The binder covers a strongly acidic surface on the ferredoxin subunit of nitrite reductase and ring-hydroxylating dioxygenase from Thermaceae. A glutamate-rich loop forms much of this site, joined by two shorter stretches of loop and a few residues from nearby strands. The binder is a nanobody of 126 residues. Every structure and binding effect described here is computed, and none has been measured.

Target sequence: MWTPVARLSEFREGRLVVRRPEHKRPILLLHTGEEVFALEDLCTHDDGPLHEGEVEEGAIVCPRHGARFDLRTGRGTLPAPRPVKVFPVRVEGEVVYLDL

Starting nanobody: DVQLVESGGGLVQAGGSLRLSCAASGFTFSYYPMYWGRQAPGKGREWVSGISGLGSRTAYASSVKGRFTISRDNAKNTLYLQMNNLKPEDTALYYCVKARYIDVGSLSDESNMDYWGQGTQVTVSS

Co-folded model of the target and the binder:
């Protein structure tokens, strides 16, 4: 179900972390230009937050051990053992919707 | 407020070297790709070099490749340009530039060059 979760004006430096009652973990929103991505704010290698990572070439890089997670698919590189969950995003006007 | 303060310019003979520095503040430096741009007298601004936020990727204009090296020190919020084997055609005002977005597809895509510093003059005599 498409749910409004944020406004574009809430992003700071291309990042916003939101919490939803539908999910135990926070959701990291990334505005990388004209596109917004959404993924669980969790590195699957060490269970620490991803929002501290750098964004590069369509991936977020875990700052602790360098696992990369693709922003479209959530697919991770070693040492991450599993992908991260990604969420479909729709932006209409100033409002960001997730399919939750 | 975003601030980019360039230094290290000057007058140098052809074949010489200079190292430019740029002190950045007002934003999280490591989140953004950074660039060097330049403007020669009577010409428009042009892209010289780019570097990713991690410093793992770099790109150079063909006219400077092999002679210039971009680098960054994220702990010091500082961007560098090492310029070797300088030529009179390198004479220009050199600018430190912040990317608009936290991710860019190409480091040579000038559309992402958002905030320009005041510049530092490099003059190469023959």
């Amino acid at each position: 179900m498409w749910t409004p979760v944020a406004r574009l004006s809430e992003f700071r430096e291309g990042r916003l972390v939101v919490r939803r009652p539908e999910h135990k973990r926070p959701i990291l929103l990334l505005h990388t230009g004209e596109e917004v991505f959404a993924l669980e704010d969790l590195c699957t290698h060490d269970d620490g937050p991803l929002h501290e990572g750098e964004v590069e070439e369509g991936a977020i890089v875990c700052p602790r051990h360098g696992a990369r997670f693709d922003l479209r698919t959530g697919r991770g590189t070693l040492p991450a053992p599993r992908p991260v969950k990604v969420f479909p995003v729709r932006v209409e006007g100033e409002v960001v919707y997730l399919d939750l | 407020d975003v601030q980019l303060v360039e230094s290290g310019g000057g007058l140098v003979q052809a074949g010489g070297s200079l190292r430019l520095s740029c002190a950045a503040s007002g934003f999280t430096f490591s989140y953004y790709p950074m660039y060097w741009g330049r403007q020669a007298p009577g010409k428009g601004r042009e892209w010289v070099s780019g570097i990713s936020g991690l410093g793992s990727r770099t790109a150079y204009a063909s006219s400077v490749k092999g002679r210039f090296t971009i680098s960054r020190d994220n702990a010091k919020n500082t961007l560098y340009l090492q310029m070797n084997n300088l030529k009179p055609e390198d004479t220009a005002l050199y600018y430190c530039v912040k990317a608009r977005y936290i991710d860019v597809g190409s480091l040579s895509d000038e559309s992402n060059m958002d905030y320009w510093g005041q510049g530092t003059q490099v003059t190469v005599s023959s």

Numbering runs sequentially along each chain, not by an antibody scheme, and residues belong to the binder unless marked as the target's. At the start, the nanobody's CDR1 loop lies against target Glu13 and Arg15, CDR2 follows the acidic loop around target Glu56, and CDR3 reaches from that loop to target Gly14 and Thr32. Each step mutates the parent, meaning the best design so far.

## Step 1: Ile102 and Asp103

The mutations are phenylalanine in place of Ile102 and glutamine in place of Asp103. The isoleucine rests against target Gly14, Thr32 and Val55, while the aspartate hydrogen-bonds to the backbone of target Glu57 and Gly58. Were the binder to take on both, the predicted result would be a large loss of binding. No reliable pose emerges. The ring may be too bulky, or a neutral amide may hold that backbone less well than a carboxylate.

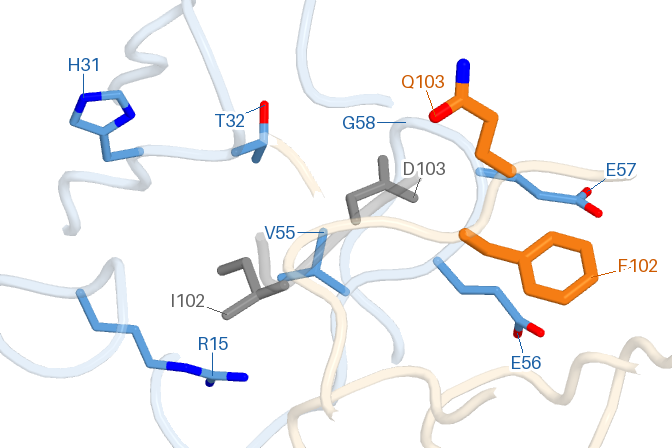
Phe102 and Gln103 laid onto the parent's pose near target Thr32, Val55 and Glu57, with old side chains gray, new ones orange and target residues blue. Dashes in these pictures mark polar contacts in a single prediction; only those that persist from model to model count as bonds in the text.

## Step 2: Ile102 and Asp114

Phenylalanine in place of Ile102 now comes with alanine in place of Asp114, a CDR3 residue with no lasting target contact. Introduce these and what you get is a steep decline in predicted binding. The binder cannot be placed with confidence. Suspicion falls on the recurring phenylalanine, although Asp114 could help to shape CDR3.

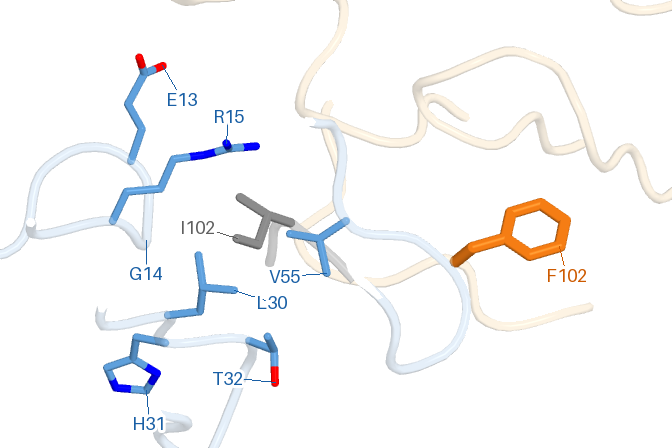
Phe102 overlaid on the parent's pose, with target Gly14, Thr32 and Val55.

## Step 3: Tyr32 and Asp103

This step puts histidine in place of Tyr32, which leans on target Glu13, and glutamate in place of the backbone-binding Asp103. With these mutations, the modelled association seems to deteriorate sharply, leaving no dependable pose. Glutamate keeps the charge but adds a methylene, so reach may matter at position 103. The smaller ring at position 32 could also be responsible.

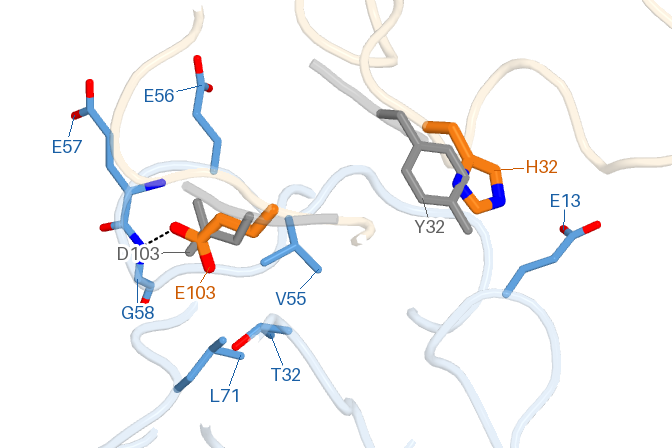
His32 and Glu103 with target Glu13, Glu57 and Gly58.

## Step 4: Leu54 and Ser56

CDR2 receives isoleucine in place of Leu54 and valine in place of Ser56. The leucine touches target Glu54 and Val61, and the serine hydrogen-bonds to target Glu56. Were the binder to adopt the pair, predicted binding would fall greatly. The new contacts are uncertain, but valine has no hydroxyl to offer a carboxylate, and two beta-branched residues may strain the loop.

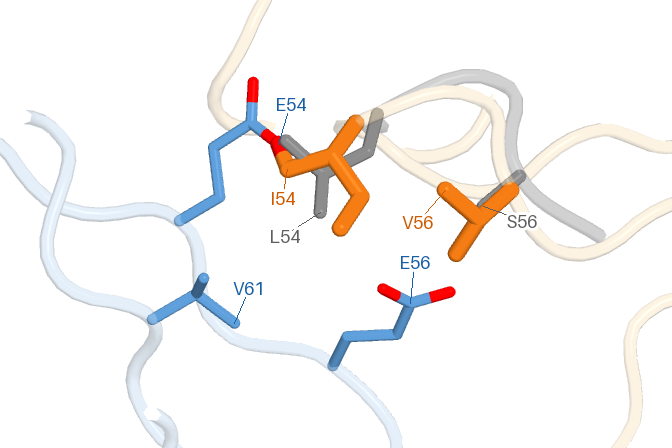
Ile54 and Val56 with target Glu54, Glu56 and Val61.

## Step 5: Phe27 and Leu54

Lysine in place of Phe27, which only grazes target Glu13, accompanies glutamine in place of Leu54, the neighbour of target Val61. Introduce them and you get much weaker computed binding, with no settled pose. Phenylalanine at this position often supports the fold of CDR1, so the harm may be indirect, or it may come from losing leucine's nonpolar contact.

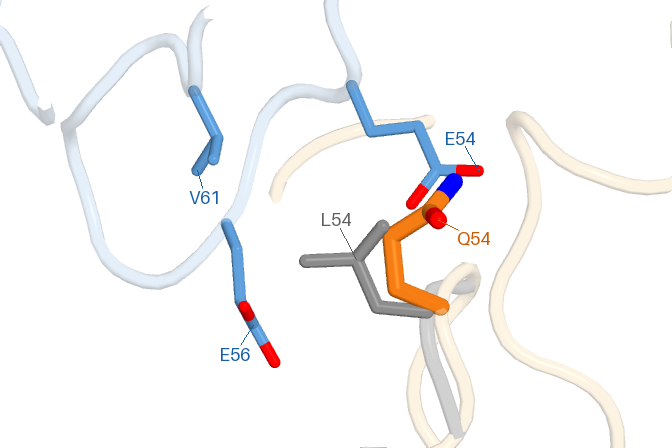
Gln54 laid onto the parent's pose, with target Glu54, Glu56 and Val61.

## Step 6: Phe27 and Thr28

Here CDR1 has alanine in place of Phe27 and histidine in place of Thr28. The threonine hydrogen-bonds to target Glu13 through both backbone and side chain. With this pair, the predicted association seems to worsen severely. No trustworthy pose is found, though removing the phenyl ring or the short hydroxyl side chain could plausibly loosen the hold on that glutamate.

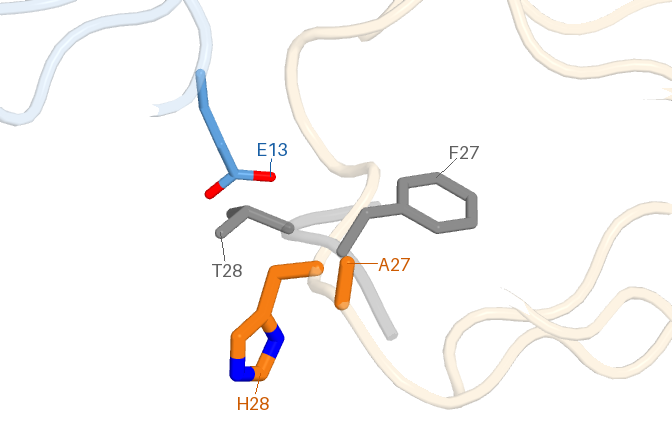
Ala27 and His28 overlaid on the parent's pose beside target Glu13.

## Step 7: Tyr31 and Tyr101

The mutations are phenylalanine in place of Tyr31, which lies against target Glu13 and Arg15, and valine in place of Tyr101, which covers target Thr32 and Gly33. Were the binder to take on both, the result would be an improvement in predicted binding. This variant becomes the parent.

Phe31 keeps the old contacts and adds target Glu52, while Val101 touches only target Gly33. Asp103 gains a backbone-to-backbone hydrogen bond with target Thr32, and Leu54 loses its backbone bond to target Glu54. The smaller valine may let CDR3 settle closer, but neither mutation is tested alone.

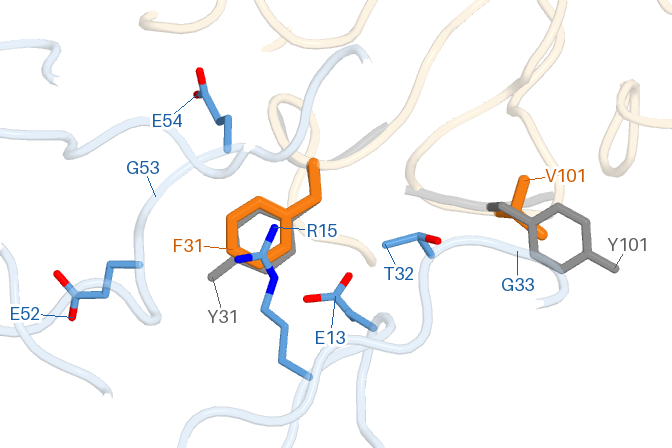
Phe31 and Val101 with target Glu13, Arg15, Thr32, Gly33 and Glu52.

## Step 8: Ser30 and Ile102

Next come arginine in place of Ser30, a hydrogen-bond partner of target Glu54, and leucine in place of Ile102, which sits by target Gly14, Thr32 and Val55. Introduce these and what you get is stronger predicted binding. Both are carried forward.

Arg30 forms salt bridges with target Glu52 and Glu54 and hydrogen-bonds to the former's backbone. Leu102 preserves the packing and adds a main-chain hydrogen bond with target Thr32. A long cation suits this acidic patch, and moving the branch point at position 102 may ease backbone pairing.

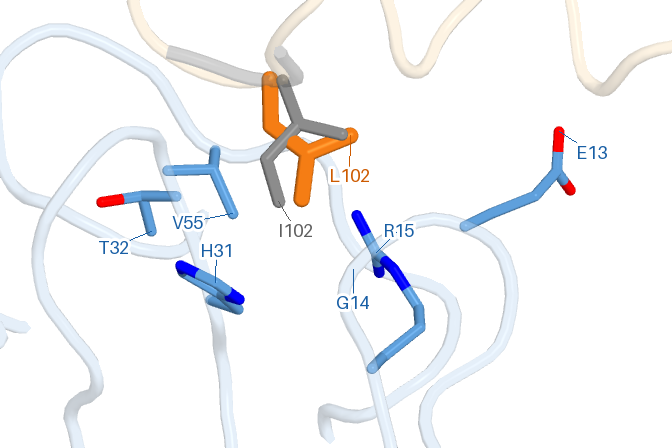
Leu102 with target Gly14, Thr32 and Val55.

## Step 9: Thr28 and Asp103

This variant has isoleucine in place of Thr28, the partner of target Glu13, and lysine in place of Asp103, which binds the backbone of target Glu57 and Gly58. With them, the modelled association seems to deteriorate greatly, and the pose is unresolved. A likely reason is that isoleucine lacks a hydroxyl and lysine's side chain cannot accept hydrogen bonds from backbone amides, however acidic the surroundings.

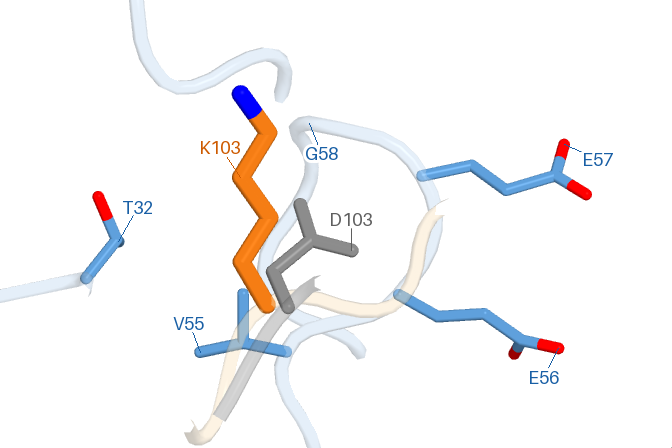
Lys103 with target Thr32, Glu56, Glu57 and Gly58.

## Step 10: Thr28 and Ser52

Asparagine in place of Thr28 is paired with glycine in place of Ser52. The old residues hydrogen-bond to target Glu13 and Glu56, respectively. Were the binder to accept both, the expected result would be a loss of binding. Asn28 retains the bonds to target Glu13, but Gly52 makes no stable contact and Ser56 also loses its bond to target Glu56. The cost therefore probably lies in CDR2, even though Arg57 now touches that glutamate.

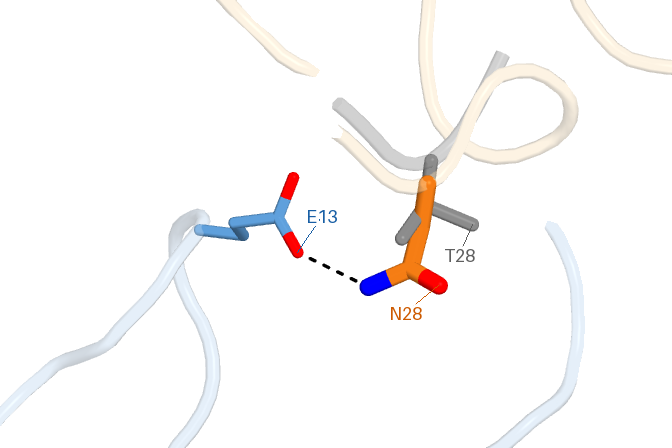
Asn28 beside target Glu13.

## Step 11: Arg30 and Leu102

The step tries lysine in place of Arg30, which bridges target Glu52 and Glu54, and phenylalanine in place of Leu102, which pairs with the backbone of target Thr32. Introduce both and you get a large decline in computed binding.

The binder shifts on the target. Lys30 keeps the bond to the backbone of target Glu52 but forms no salt bridge. Phe102 reaches target Leu30 and His31 yet loses the backbone pairing, and Phe31, Ser52 and Val101 also give up contacts. The ring may push the binder out of register, while lysine may not span the glutamates as arginine's broad guanidinium does.

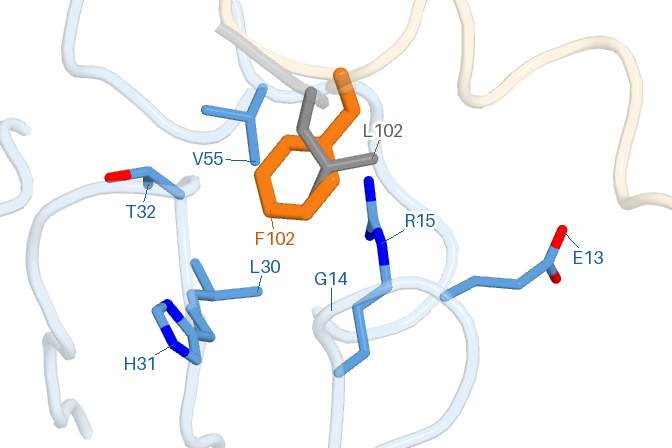
Phe102 with target Gly14, Leu30, His31, Thr32 and Val55.

## Step 12: Gly55 and Ser56

CDR2 takes asparagine in place of Gly55, which just brushes target Glu56, and phenylalanine in place of Ser56, which hydrogen-bonds to it. With these, the predicted association seems to weaken drastically. Asn55 finds no steady partner, and Phe56 lies against target Glu56 and Arg68 without the hydrogen bond. A nonpolar ring is probably a poor exchange for a hydroxyl here, and the turn may also need glycine's flexibility.

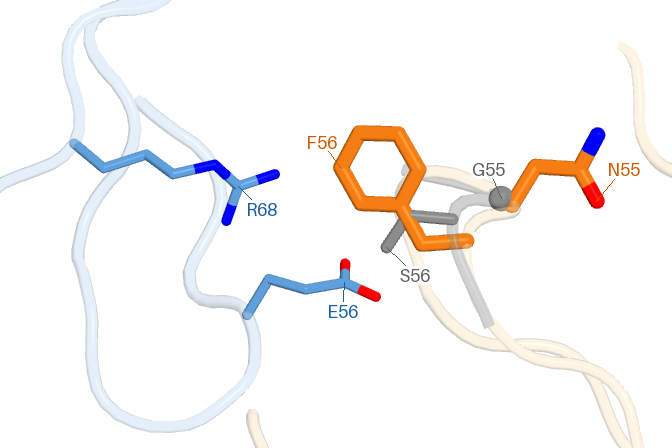
Asn55 and Phe56 with target Glu56 and Arg68.

## Step 13: Thr28 and Gly53

Histidine goes in place of both Thr28, bonded to target Glu13, and Gly53, in faint contact with target Glu56. Were the binder to carry the two, the result would be a major loss of predicted binding. There is no credible pose to explain it. His28 also appears in step 6, again with a second mutation, and a ring at position 53 could crowd the acidic loop.

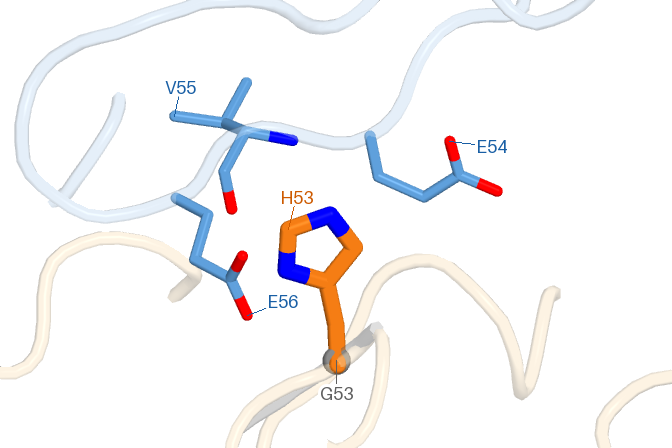
His53 laid onto the parent's pose, with target Glu54, Val55 and Glu56.

## Step 14: Leu54 and Leu102

The mutations are alanine in place of Leu54, which contacts target Glu54, Glu56 and Val61, and tyrosine in place of Leu102, beside target Gly14 and Thr32. Introduce them and what you get is far poorer modelled binding. The pose is uncertain, but alanine probably gives up packing, and tyrosine echoes the trouble seen in variants with phenylalanine at position 102.

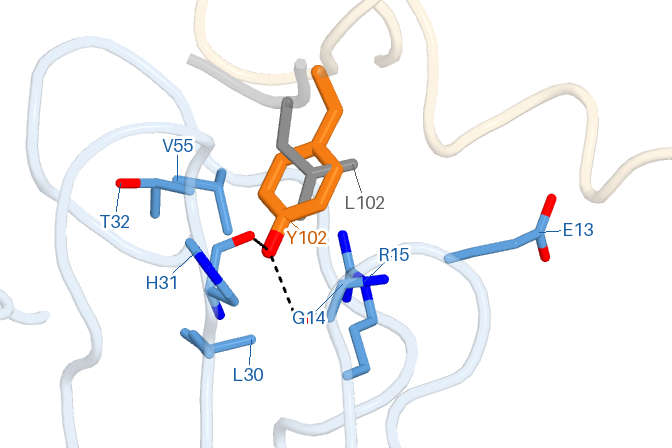
Tyr102 with target Gly14, Leu30, Thr32 and Val55.

## Step 15: Arg57 and Leu102

Aspartate in place of Arg57, the salt-bridge partner of target Glu57, comes with valine in place of Leu102, next to target Thr32. With this pair, the computed association seems to deteriorate badly, and no convincing pose remains. The charge reversal likely turns attraction into repulsion, while valine may be too short to fill leucine's space.

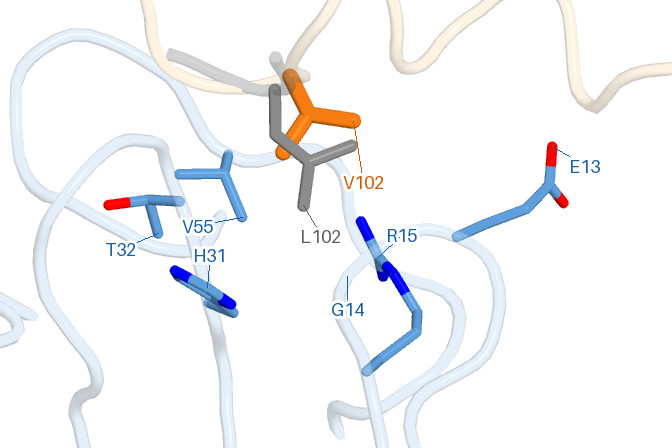
Val102 overlaid on the parent's pose, with target Gly14, Thr32 and Val55.

## Step 16: Ser56 and Leu102

This step puts tyrosine in place of Ser56, bonded to target Glu56, and glutamate in place of Leu102, nestled against target Gly14, Thr32 and Val55. Were the binder to take these on, predicted binding would drop steeply. Without a reliable pose the reasons are tentative: glutamate brings a negative charge to a packing site on an acidic target, and tyrosine is probably too long to reproduce serine's bond.

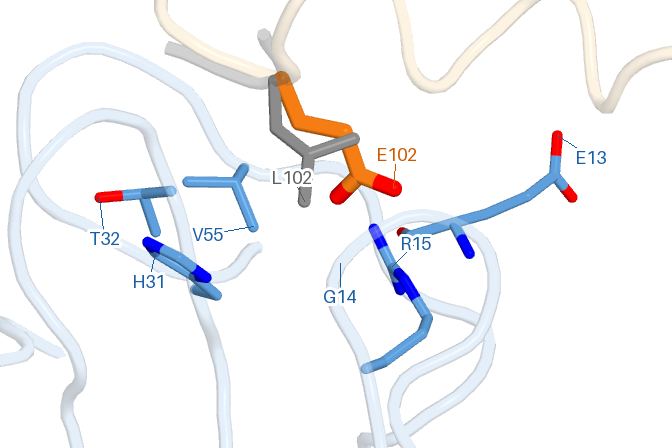
Glu102 laid onto the parent's pose, with target Glu13, Gly14, Thr32 and Val55.

## Step 17: Gly53 and Leu54

Serine in place of Gly53 joins arginine in place of Leu54. The glycine scarcely meets target Glu56, while the leucine lies across target Glu54, Glu56 and Val61. Introduce both and you get an improvement in predicted binding, making this the new parent.

Ser53 hydrogen-bonds to the backbone of target Val55. Arg54 keeps leucine's packing and adds a salt bridge to target Glu54, and the backbones of Arg54 and Ser56 bond to target Glu56. These gains apparently outweigh the nearby like charge of target Arg68 and the lost contact between Leu102 and target Val55.

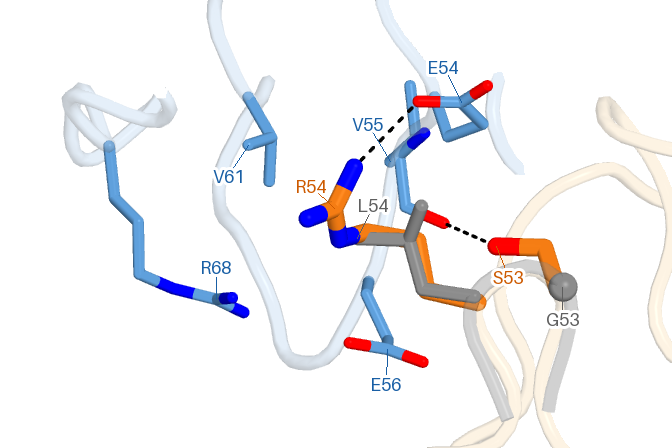
Ser53 and Arg54 with target Glu54, Val55, Glu56, Val61 and Arg68.

## Step 18: Leu102 and Asp103

CDR3 receives phenylalanine in place of Leu102 and glycine in place of Asp103. Both old residues pair with the backbone of target Thr32, and the aspartate also holds the acidic loop. With these mutations, the modelled association seems to deteriorate. Phe102 reaches target Leu30 and Val55 but loses its backbone bond, while Gly103 keeps only its bond to target Thr32. Extra packing, including Val101 against that threonine, appears not to repay the lost hydrogen bonds.

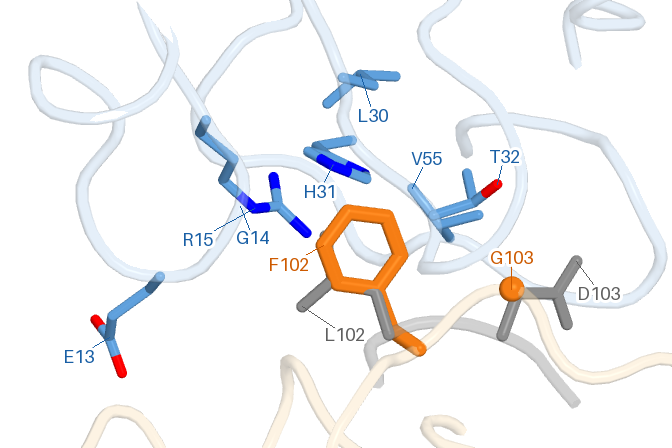
Phe102 and Gly103 with target Leu30, Thr32, Val55, Glu57 and Gly58.

## Step 19: Phe31 and Ser52

Tyrosine goes in place of both Phe31, which rests on target Glu13 and Arg15, and Ser52, which hydrogen-bonds to target Glu56. Were the binder to take on both, the result would be essentially no change in predicted binding, so the parent stays. Tyr31 keeps the same contacts. Tyr52 trades the hydrogen bond for packing against target Glu56 and Glu57, which may compensate, and a backbone bond to target Glu56 passes from Ser56 to Ser53.

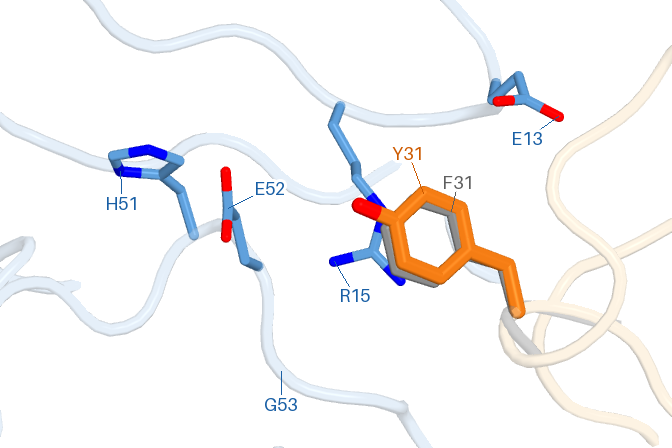
Tyr31 with target Glu13, Arg15 and Glu52.

## The resulting design and what the target favors

The best design is the one from step 17, which is predicted to bind far better than the starting nanobody. It carries Phe31 and Val101 from step 7, Arg30 and Leu102 from step 8, and its own Ser53 and Arg54.

Final sequence: DVQLVESGGGLVQAGGSLRLSCAASGFTFRFYPMYWGRQAPGKGREWVSGISSRGSRTAYASSVKGRFTISRDNAKNTLYLQMNNLKPEDTALYYCVKARVLDVGSLSDESNMDYWGQGTQVTVSS

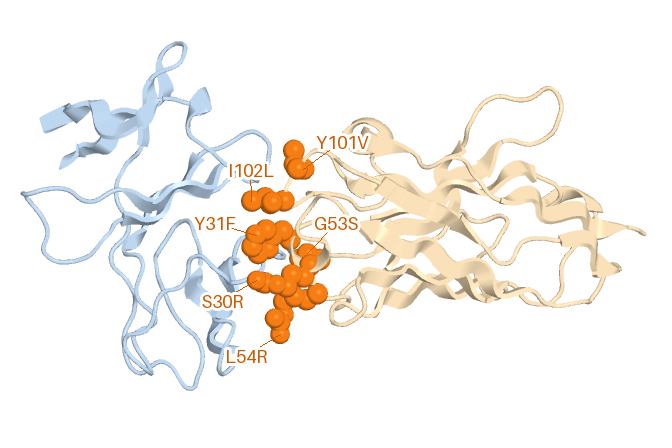
The whole final complex, with the target pale blue, the binder pale orange and side chains that differ from the start as orange spheres.

Because the mutations come in pairs, preferences at single positions are inferences. Along the acidic loop, the predictions favor arginine at binder positions 30, 54 and 57, facing target Glu52, Glu54 and Glu57. They favor small hydroxyl side chains at 52, 53 and 56 to engage target Glu56 and the adjacent backbone, although tyrosine appears tolerated at 52. Around target Glu13, they favor a compact hydrogen-bonding residue at 28 and aromatic rings at 31 and 32. In CDR3 they favor valine at 101, leucine at 102 against target Gly14 and Thr32, and aspartate at 103 to bind the backbone of target Glu57 and Gly58.

The predictions argue against aromatic, shortened or acidic side chains at 102, nonpolar or bulky ones at 56, a negative charge at 57, and replacing Phe27 or Asp103. Even on this acidic surface, they favor positive charge where it can reach a carboxylate while leaving the hydrogen bonds to the target's backbone intact.